The patch of thymidylate kinase covered by this nanobody is a stretch of helix and the loops beside it. Aromatic and aliphatic side chains lie exposed in the middle, with charged residues, many of them acidic, around the rim.

The target sequence: MLNSVALDGPDFSGKSTLAKTIQAMLRSAGVNAIIVNHPTNTTEAGISARSLVIQHASNERIAKAMCLDFQYTMDFVVPEHDVVIFDRFCQSTIVYQGVDGKGEVFRSRVLDHINAPKLYVATDVSYETATERFKKRVEAQGKHWDDEVLTAKYLRSQTDWDALRDHYRFAFHITTDGGDKFPLMRITADDDMALQAARIVERILAG

The starting nanobody, a VHH of 113 residues: DVQLQASGGGSVQAGGSLRLSCVASQNITDDDVLGWYRQVPGSQRERVALIFKSRTNYAGSVEGRFTISRDNAKNSIYLQMNNLKPEDSAVYYCRAFLSGSYWGQGTQVTVSS

Computed backbone of the complex, before any changes:
Amino acid sequence: MLNSVALDGPDFSGKSTLAKTIQAMLRSAGVNAIIVNHPTNTTEAGISARSLVIQHASNERIAKAMCLDFQYTMDFVVPEHDVVIFDRFCQSTIVYQGVDGKGEVFRSRVLDHINAPKLYVATDVSYETATERFKKRVEAQGKHWDDEVLTAKYLRSQTDWDALRDHYRFAFHITTDGGDKFPLMRITADDDMALQAARIVERILAG
Amino acid sequence: DVQLQASGGGSVQAGGSLRLSCVASQNITDDDVLGWYRQVPGSQRERVALIFKSRTNYAGSVEGRFTISRDNAKNSIYLQMNNLKPEDSAVYYCRAFLSGSYWGQGTQVTVSS
């Protein structure tokens, strides 16, 4: 049984729903599974990363705090549970903080640690589905879409969104060596999430 | 099965340049991830460079000195290696992520001080 799985991908790719579905399926099989979101709000590194984002700190400072948060959760949280399901991991940090040509630094810190997650799951989503989900979220929250400016930036056009998806695809190639160094599964929010969650649970239980 | 044929290795003095070439037996496209790796005897094979569409990634030790490129019309992947150092001495392998992952045979690069 794998003790850790990292789900990562663009907003609206179903990471939170997938994590909850995997957790429920594992609990039905008698497995103690928890969900951990990065950056955490419970570690010094995670709190620092959140503060640095608000302060508009450099990408390098944010990325260093994120890497410390990942290392802490791998070293001290994963050993305390049967399975830890991460909602976001280092690929988001590469995409949002590491694109300036420093991606190898983040790769070295993550890929050289023996404590890396046992399974990576790349979550993907089309422009059409992401746009539909964004509109529903804004309507459900009673907010104008302008209040979600960061997410709306990448949804300006299909070209911008597809460039974000390509960046995540490349980040997973960097961090998993194309799936050879660390097992990699791909899912899309455009398809049935329950079937894809069941495939992930089968992989976790098979070890 | 995809075959990758690497060439262009050799011996060079420190500060010199070499250009590695790799030819694939089937078409490569911009949707394919391509790379160069190297191995020193007794060590694990390490990634040197990757290319995917307009994006590249380099090992920190070679950034600014090496350039990965591709020519899809020739089914070819290249590594331009400038300002070579003795620590760049290794067997270099090309790799393609097509329908599966494929490796070329190595080409030896030797850099003398």
């Amino acid at each position: 049984m794998l003790n850790s799985v990292a789900l990562d991908g663009p907003d609206f790719s179903g990471k939170s729903t997938l994590a909850k579905t995997i957790q429920a399926m594992l609990r039905s099989a008698g497995v103690n599974a928890i969900i951990v979101n990065h950056p955490t709000n419970t570690t010094e590194a995670g709190i620092s990363a959140r503060s640095l984002v608000i302060q508009h700190a450099s990408n390098e400072r944010i990325a260093k705090a994120m890497c410390l948060d990942f290392q802490y959760t791998m070293d001290f949280v994963v050993p305390e549970h049967d399975v830890v399901i991460f909602d976001r991991f280092c690929q988001s940090t590469i995409v949002y903080q590491g694109v300036d040509g420093k991606g190898e630094v983040f790769r070295s810190r993550v890929l050289d640690h023996i404590n890396a997650p046992k399974l990576y799951v790349a979550t993907d989503v089309s422009y059409e589905t992401a746009t539909e989900r964004f509109k529903k979220r804004v309507e459900a929250q009673g907010k104008h879409w302008d209040d979600e400016v960061l997410t709306a930036k990448y949804l300006r056009s299909q070209t911008d969104w597809d460039a974000l998806r390509d960046h995540y695809r490349f980040a997973f190639h960097i961090t998993t060596d194309g799936g050879d160094k660390f097992p990699l599964m791909r899912i899309t929010a455009d398809d049935d999430m329950a079937l894809q969650a069941a495939r992930i649970v089968e992989r976790i239980l098979a070890g | 099965d995809v075959q990758l044929q690497a060439s262009g290795g050799g011996s060079v003095q420190a500060g010199g340049s070499l250009r590695l070439s790799c030819v694939a037996s089937q078409n490569i496209t911009d949707d394919d991830v391509l790379g160069w790796y190297r191995q020193v005897p007794g060590s694990q094979r390490e990634r040197v460079a990757l290319i995917f569409k307009s994006r590249t990634n380099y090992a920190g030790s070679v950034e600014g000195r090496f350039t990965i490129s591709r020519d899809n019309a020739k089914n070819s992947i290249y590594l331009q290696m400038n300002n070579l150092k003795p620590e760049d001495s290794a067997v270099y392998y090309c790799r393609a992520f097509l329908s599966g992952s494929y490796w070329g045979q190595g080409t030896q690069v030797t850099v003398s001080s």

Residues are numbered sequentially along each chain, without an antibody numbering scheme. All structures and binding effects described here came from prediction, and none was measured.

At the start, the nanobody's CDR2 loop lay across the target's helix from D166 to I174. Framework residues Y37 and R47 met the target's D177, as did R95 of CDR3, which also paired with D180. From CDR1, the backbone of D31 hydrogen-bonded to the target's R169. Each step mutated the working design, meaning the best nanobody so far, and was compared with it.

The first step was N57→D in CDR2, where the asparagine rested against the target's F170 and I174. The variant ranked higher and became the working design. Aspartate kept that packing and added a salt bridge to the target's R107, although the binder's F97 lost touch with D177. The two side chains are nearly the same shape, so the benefit probably came from placing a negative charge near a basic loop.

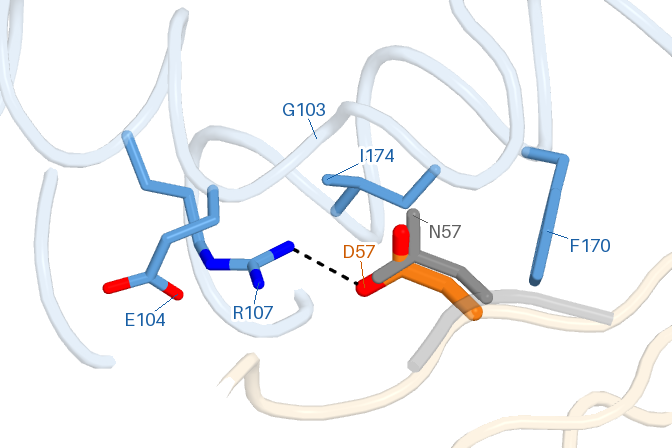
N57→D near the target's R107, F170 and I174, with the old side chain gray, the new one orange and target residues blue. Dashes in these pictures mark polar contacts in a single prediction; only those that persist from model to model count as bonds in the text.

Next came I51→A/F52→Y, also in CDR2. I51 only grazed the target's F170, while F52 lay against D166, R169 and F170. This pair ranked far lower. Tyrosine preserved the ring's contacts and even added a hydrogen bond to D166, and alanine still grazed F170, so the contacts do not explain the drop. Shrinking I51 may have weakened the loop's internal support, or the hydroxyl may have been costly to bury.

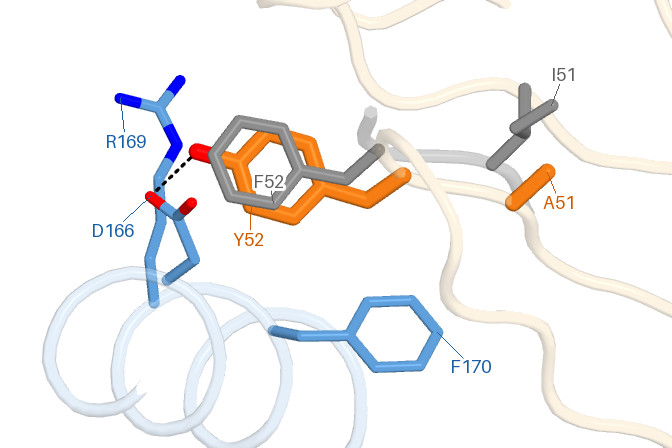
I51→A/F52→Y with the target's D166, R169 and F170.

K53→R exchanged one positive side chain for another at a CDR2 position that packed against the target's D166 and formed a salt bridge with it. It underperformed in silico. Arginine retained both interactions, but the binder's R55 lost its hydrogen bond to the target's H167. Perhaps two bulky arginines so close together were hard to accommodate.

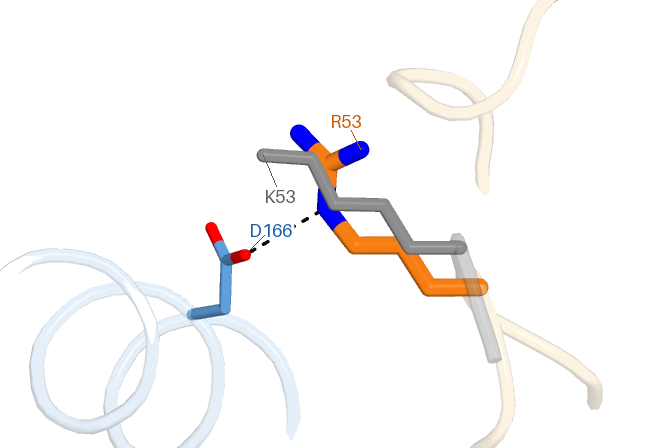
K53→R beside the target's D166.

R55→Y replaced that nearby arginine, which in the working design hydrogen-bonded to the target's H167 and leaned on H167 and F170. The result ranked worse. Tyrosine spread across E104, D166, H167 and F170 and hydrogen-bonded to the backbone of A163, while the binder's F97 lost contact with G178. A rigid ring here may have nudged the far side of the interface out of place.

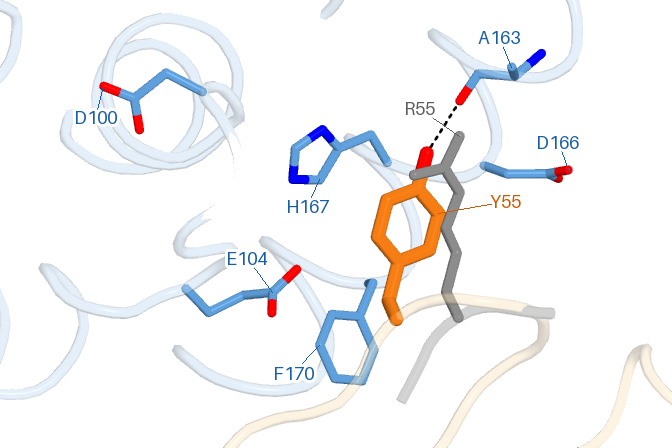
R55→Y among the target's E104, A163, D166, H167 and F170.

K53→Y/R55→V changed both basic residues at once, the lysine paired with the target's D166 and the arginine lying on H167 and F170. The double mutant ranked far worse, and its position on the target could not be predicted with confidence. Tyrosine cannot form the salt bridge and valine has little reach, so either change could have loosened the loop's hold.

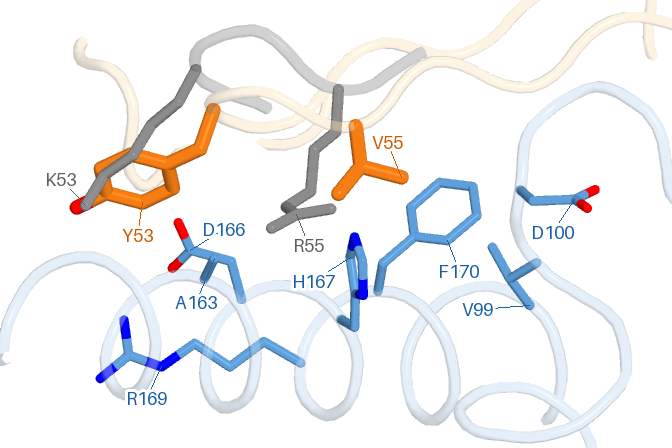
K53→Y/R55→V near the target's D166, H167 and F170.

The following step, V33→L/F52→R, involved CDR1 as well. V33 sat against the target's H173, and F52 covered D166, R169 and F170. In silico, this variant underperformed by a wide margin, and no reliable binding geometry emerged. An arginine at 52 would trade a flat hydrophobic surface for a positive charge beside the target's R169, a plausible problem, though the longer leucine might also have contributed.

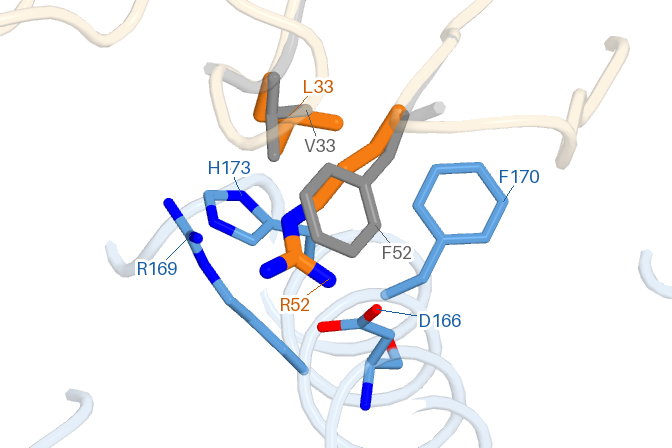
V33→L/F52→R laid onto the earlier design's pose, with the target's D166, R169, F170 and H173.

In V33→R/K53→P, the residues replaced were the valine touching the target's H173 and the lysine bridging to D166. The ranking fell a long way, and the placement of the nanobody was again uncertain. Proline removes the charge and restricts the backbone of CDR2, while arginine asks for much more room than valine. Their separate effects could not be told apart.

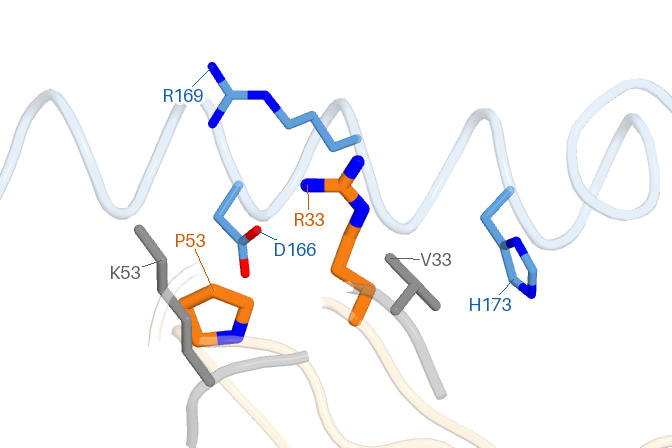
V33→R/K53→P with the target's D166, R169 and H173.

K53→R/R55→L returned to the lysine on the target's D166 and the arginine on H167 and F170. This combination outperformed the working design in silico and took its place. R53 kept the salt bridge to D166, despite sitting near the like charge of R169. L55 nestled among E104, F106, D166, H167 and F170, touching both the helix and the adjacent loop.

Because K53→R alone had ranked lower, the leucine is what turned the result around. It probably suited the space between the target's aromatic rings, being smaller than tyrosine, and it relieved the crowding of positive charges. In this model the binder's D57 also had different partners, packing against the target's F106 and hydrogen-bonding to S108.

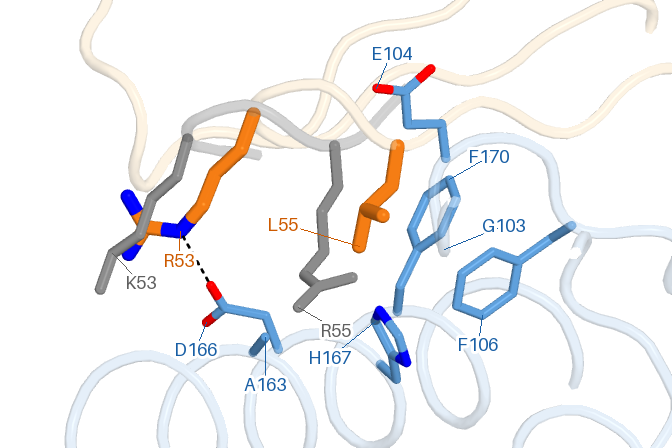
K53→R/R55→L with the target's E104, F106, D166, H167 and F170.

F52→G/D57→H came next. F52 still covered the target's D166, R169 and F170, while D57 touched F106, F170 and I174 and hydrogen-bonded to both the side chain and backbone of S108. The variant ranked far lower. Glycine scarcely reached F170, and histidine packed against R107, F170 and I174 without the bonds to S108. The binder's D31 also lost its backbone hydrogen bond to R169. Losing a large packing surface and a polar anchor together probably accounts for the drop.

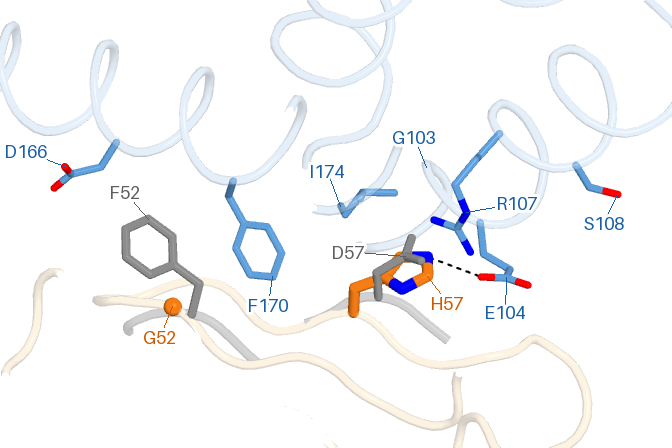
F52→G/D57→H near the target's R107, S108, D166, F170 and I174.

L50→F enlarged a CDR2 side chain that rested on the target's F170 and I174. That single mutation ranked far worse. The ring kept those contacts and reached H173, but the binder's R47 lost its packing and backbone hydrogen bond with I174, along with its salt bridge to D177. The extra bulk seems to have displaced a framework interaction worth more than the added surface.

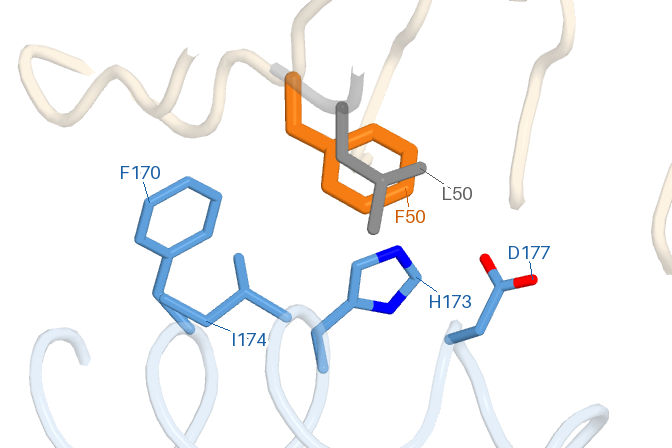
L50→F against the target's F170, H173, I174 and D177.

V33→L/F52→Q again altered the valine on the target's H173 and the phenylalanine on D166, R169 and F170. It underperformed heavily in silico, yielding no trustworthy pose. Glutamine is polar and flexible and would likely cover F170 poorly, but this step could not separate its effect from the leucine's.

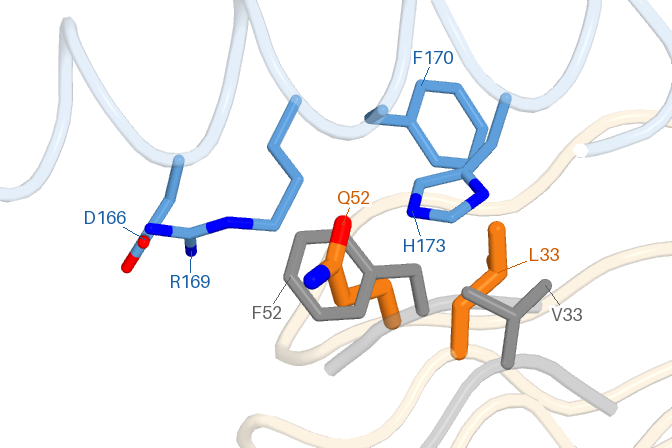
V33→L/F52→Q with the target's D166, R169, F170 and H173.

F97→L/S101→V moved to CDR3. F97 lay on the target's H173, D177 and G178, whereas the binder's S101 only brushed D180. The pair ranked much lower. Leucine made just a glancing contact with H173, and valine remained marginal at D180. Elsewhere, the binder's E63 came close to the target's similarly charged E104. The lost aromatic packing is the likeliest cause, though it was not tested alone.

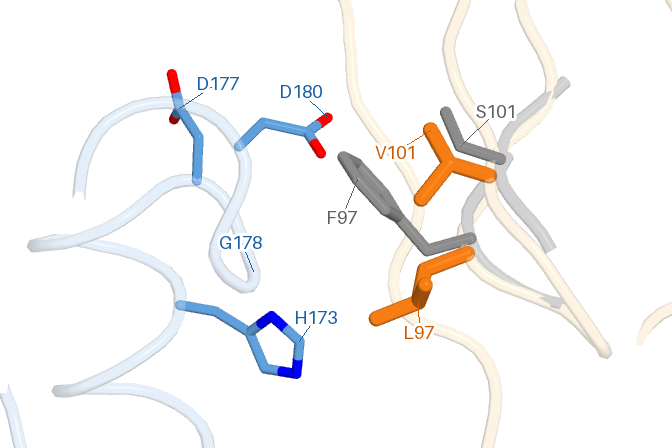
F97→L/S101→V near the target's H173, D177, G178 and D180.

R53→K/D57→G restored the lysine opposite the target's D166 and removed the side chain that bonded to S108 and packed on F106, F170 and I174. This design ranked lower. Lysine maintained the salt bridge and avoided the close approach to R169, but glycine only skimmed E104 and F170, and the binder's L50 lost contact with I174. Since the pairing with D166 survived, the missing aspartate probably mattered more.

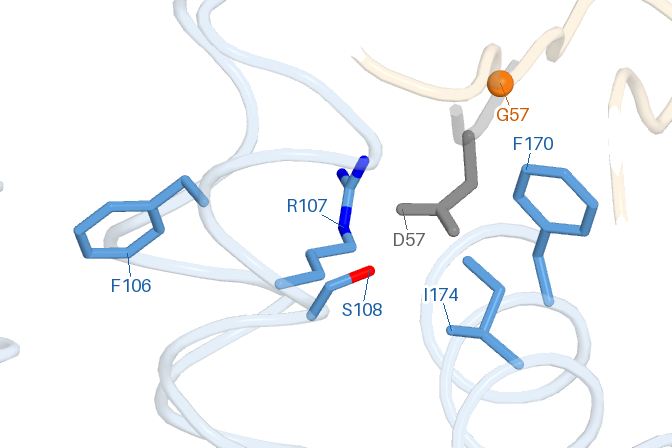
D57→G with the target's F106, R107, S108, F170 and I174.

T29→D/S54→R changed two peripheral positions. T29 in CDR1 had no consistent contact with the target, and S54 in CDR2 lightly touched its E104. The variant ranked better, and both mutations were carried forward. D29 still had no steady partner and R54 still only grazed E104, but the framework's E63 gained a salt bridge to the target's R107. A positive charge near E104 may have helped at a distance, although the direct contacts neither explain the gain nor assign it to one mutation.

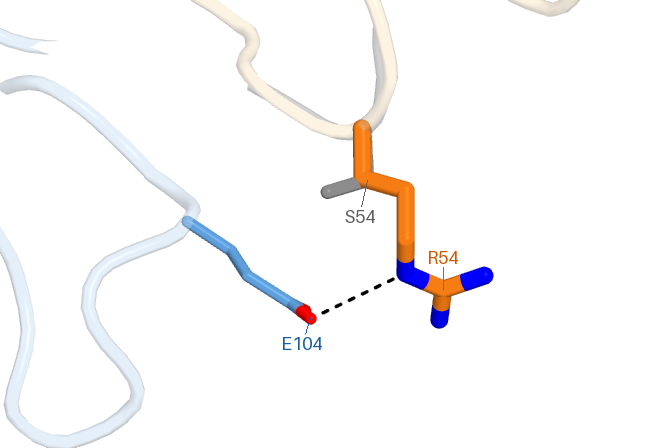
S54→R near the target's E104.

L50→F/L55→F put rings in place of two leucines. By now L50 touched the target's F170, H173 and I174, and L55 lay among E104, F106, D166, H167 and F170. The outcome was a far lower ranking. The nanobody shifted on the target, F55 lacked the contacts with E104 and F106, and although F50 kept its partners, the binder's R47 again lost its hold on I174 and D177. That repeated loss suggests there was too little room for a ring at 50, whatever F55 added.

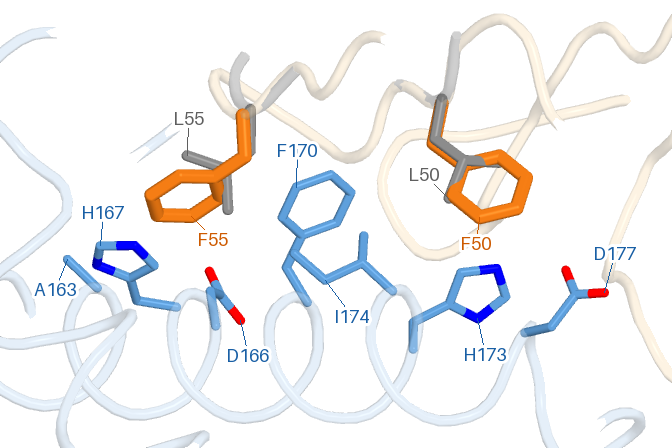
L50→F/L55→F along the target's helix, with D166, H167, F170, H173 and I174.

F52→Q was then made by itself, replacing the ring that lay on the target's D166, R169 and F170. It ranked far worse, with no dependable placement of the nanobody. This time no second mutation could share the blame. Together with the earlier variants, it suggests that this site favors a plain hydrophobic ring.

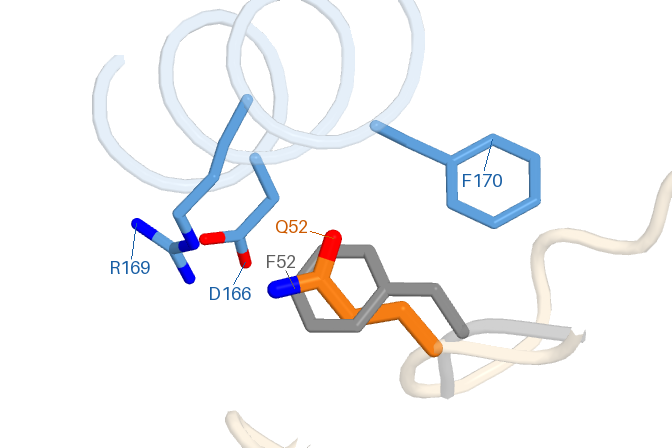
F52→Q with the target's D166, R169 and F170.

R54→Y/F97→E replaced the arginine grazing the target's E104 and the phenylalanine lying on H173, D177 and G178. In silico, it underperformed. Tyrosine did pack against E104, but glutamate kept only the H173 contact and put a negative charge near D180. Repulsion and reduced packing at this acidic loop probably outweighed anything the tyrosine offered, and losing the charge at 54 may also have hurt.

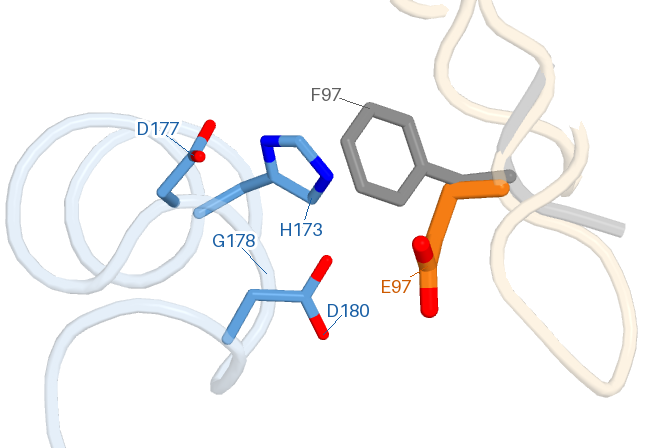
F97→E near the target's H173, D177, G178 and D180.

L55→R/D57→N returned two positions to their starting residues, removing the leucine between the target's F106 and F170 and the aspartate bonded to S108. The variant ranked far lower and could not be confidently positioned. Both residues had been tolerated originally, but now the change left arginines at 53, 54 and 55 with no negative charge at 57. That concentration of charge, plus the lost leucine packing, may explain the result.

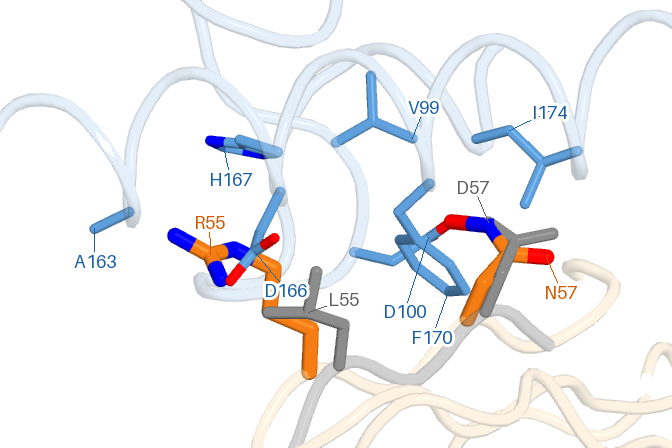
L55→R/D57→N with the target's D166, H167, F170 and I174.

The best design overall was the one reached with T29→D/S54→R, carrying T29→D/K53→R/S54→R/R55→L/N57→D relative to the start. It ranked far higher than the starting nanobody, and its interface was predicted with confidence. In that model, the binder's T56 made backbone-to-backbone hydrogen bonds with the target's E104 and F106, and E63 formed salt bridges with R107 and R109.

The final sequence: DVQLQASGGGSVQAGGSLRLSCVASQNIDDDDVLGWYRQVPGSQRERVALIFRRLTDYAGSVEGRFTISRDNAKNSIYLQMNNLKPEDSAVYYCRAFLSGSYWGQGTQVTVSS

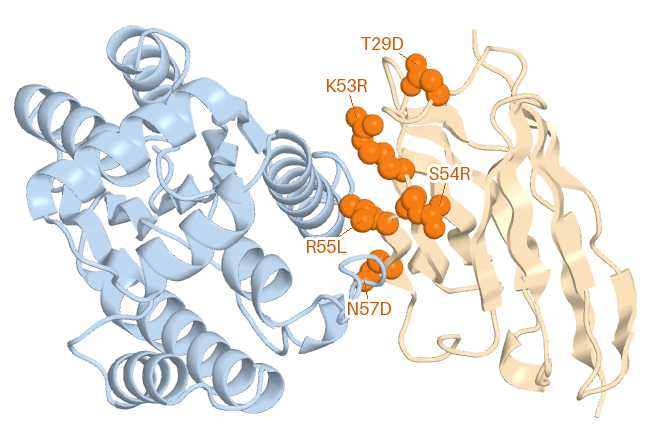
The final complex, with the target pale blue, the binder pale orange and side chains that differ from the start as orange spheres.

For this target, the predictions favor closely fitted hydrophobic side chains around its F170, H173 and I174. On the binder, that means phenylalanine at 52 and 97 and leucine at 50 and 55. Valine at 33 is the cautious choice, since larger residues were tried only alongside other mutations. Around this core, the models favor a positive side chain at 53 for the target's D166 and aspartate at 57 for the loop carrying R107 and S108. They also retain the binder's Y37, R47 and R95 facing the target's D177, and E63 facing R107 and R109.

The predictions argue against replacing the ring at 52, adding aromatic bulk at 50 or 55, putting an acid at 97, or lining up arginines from 53 to 55. An added contact was no guarantee of a better ranking, especially when it cost an existing one elsewhere in the interface.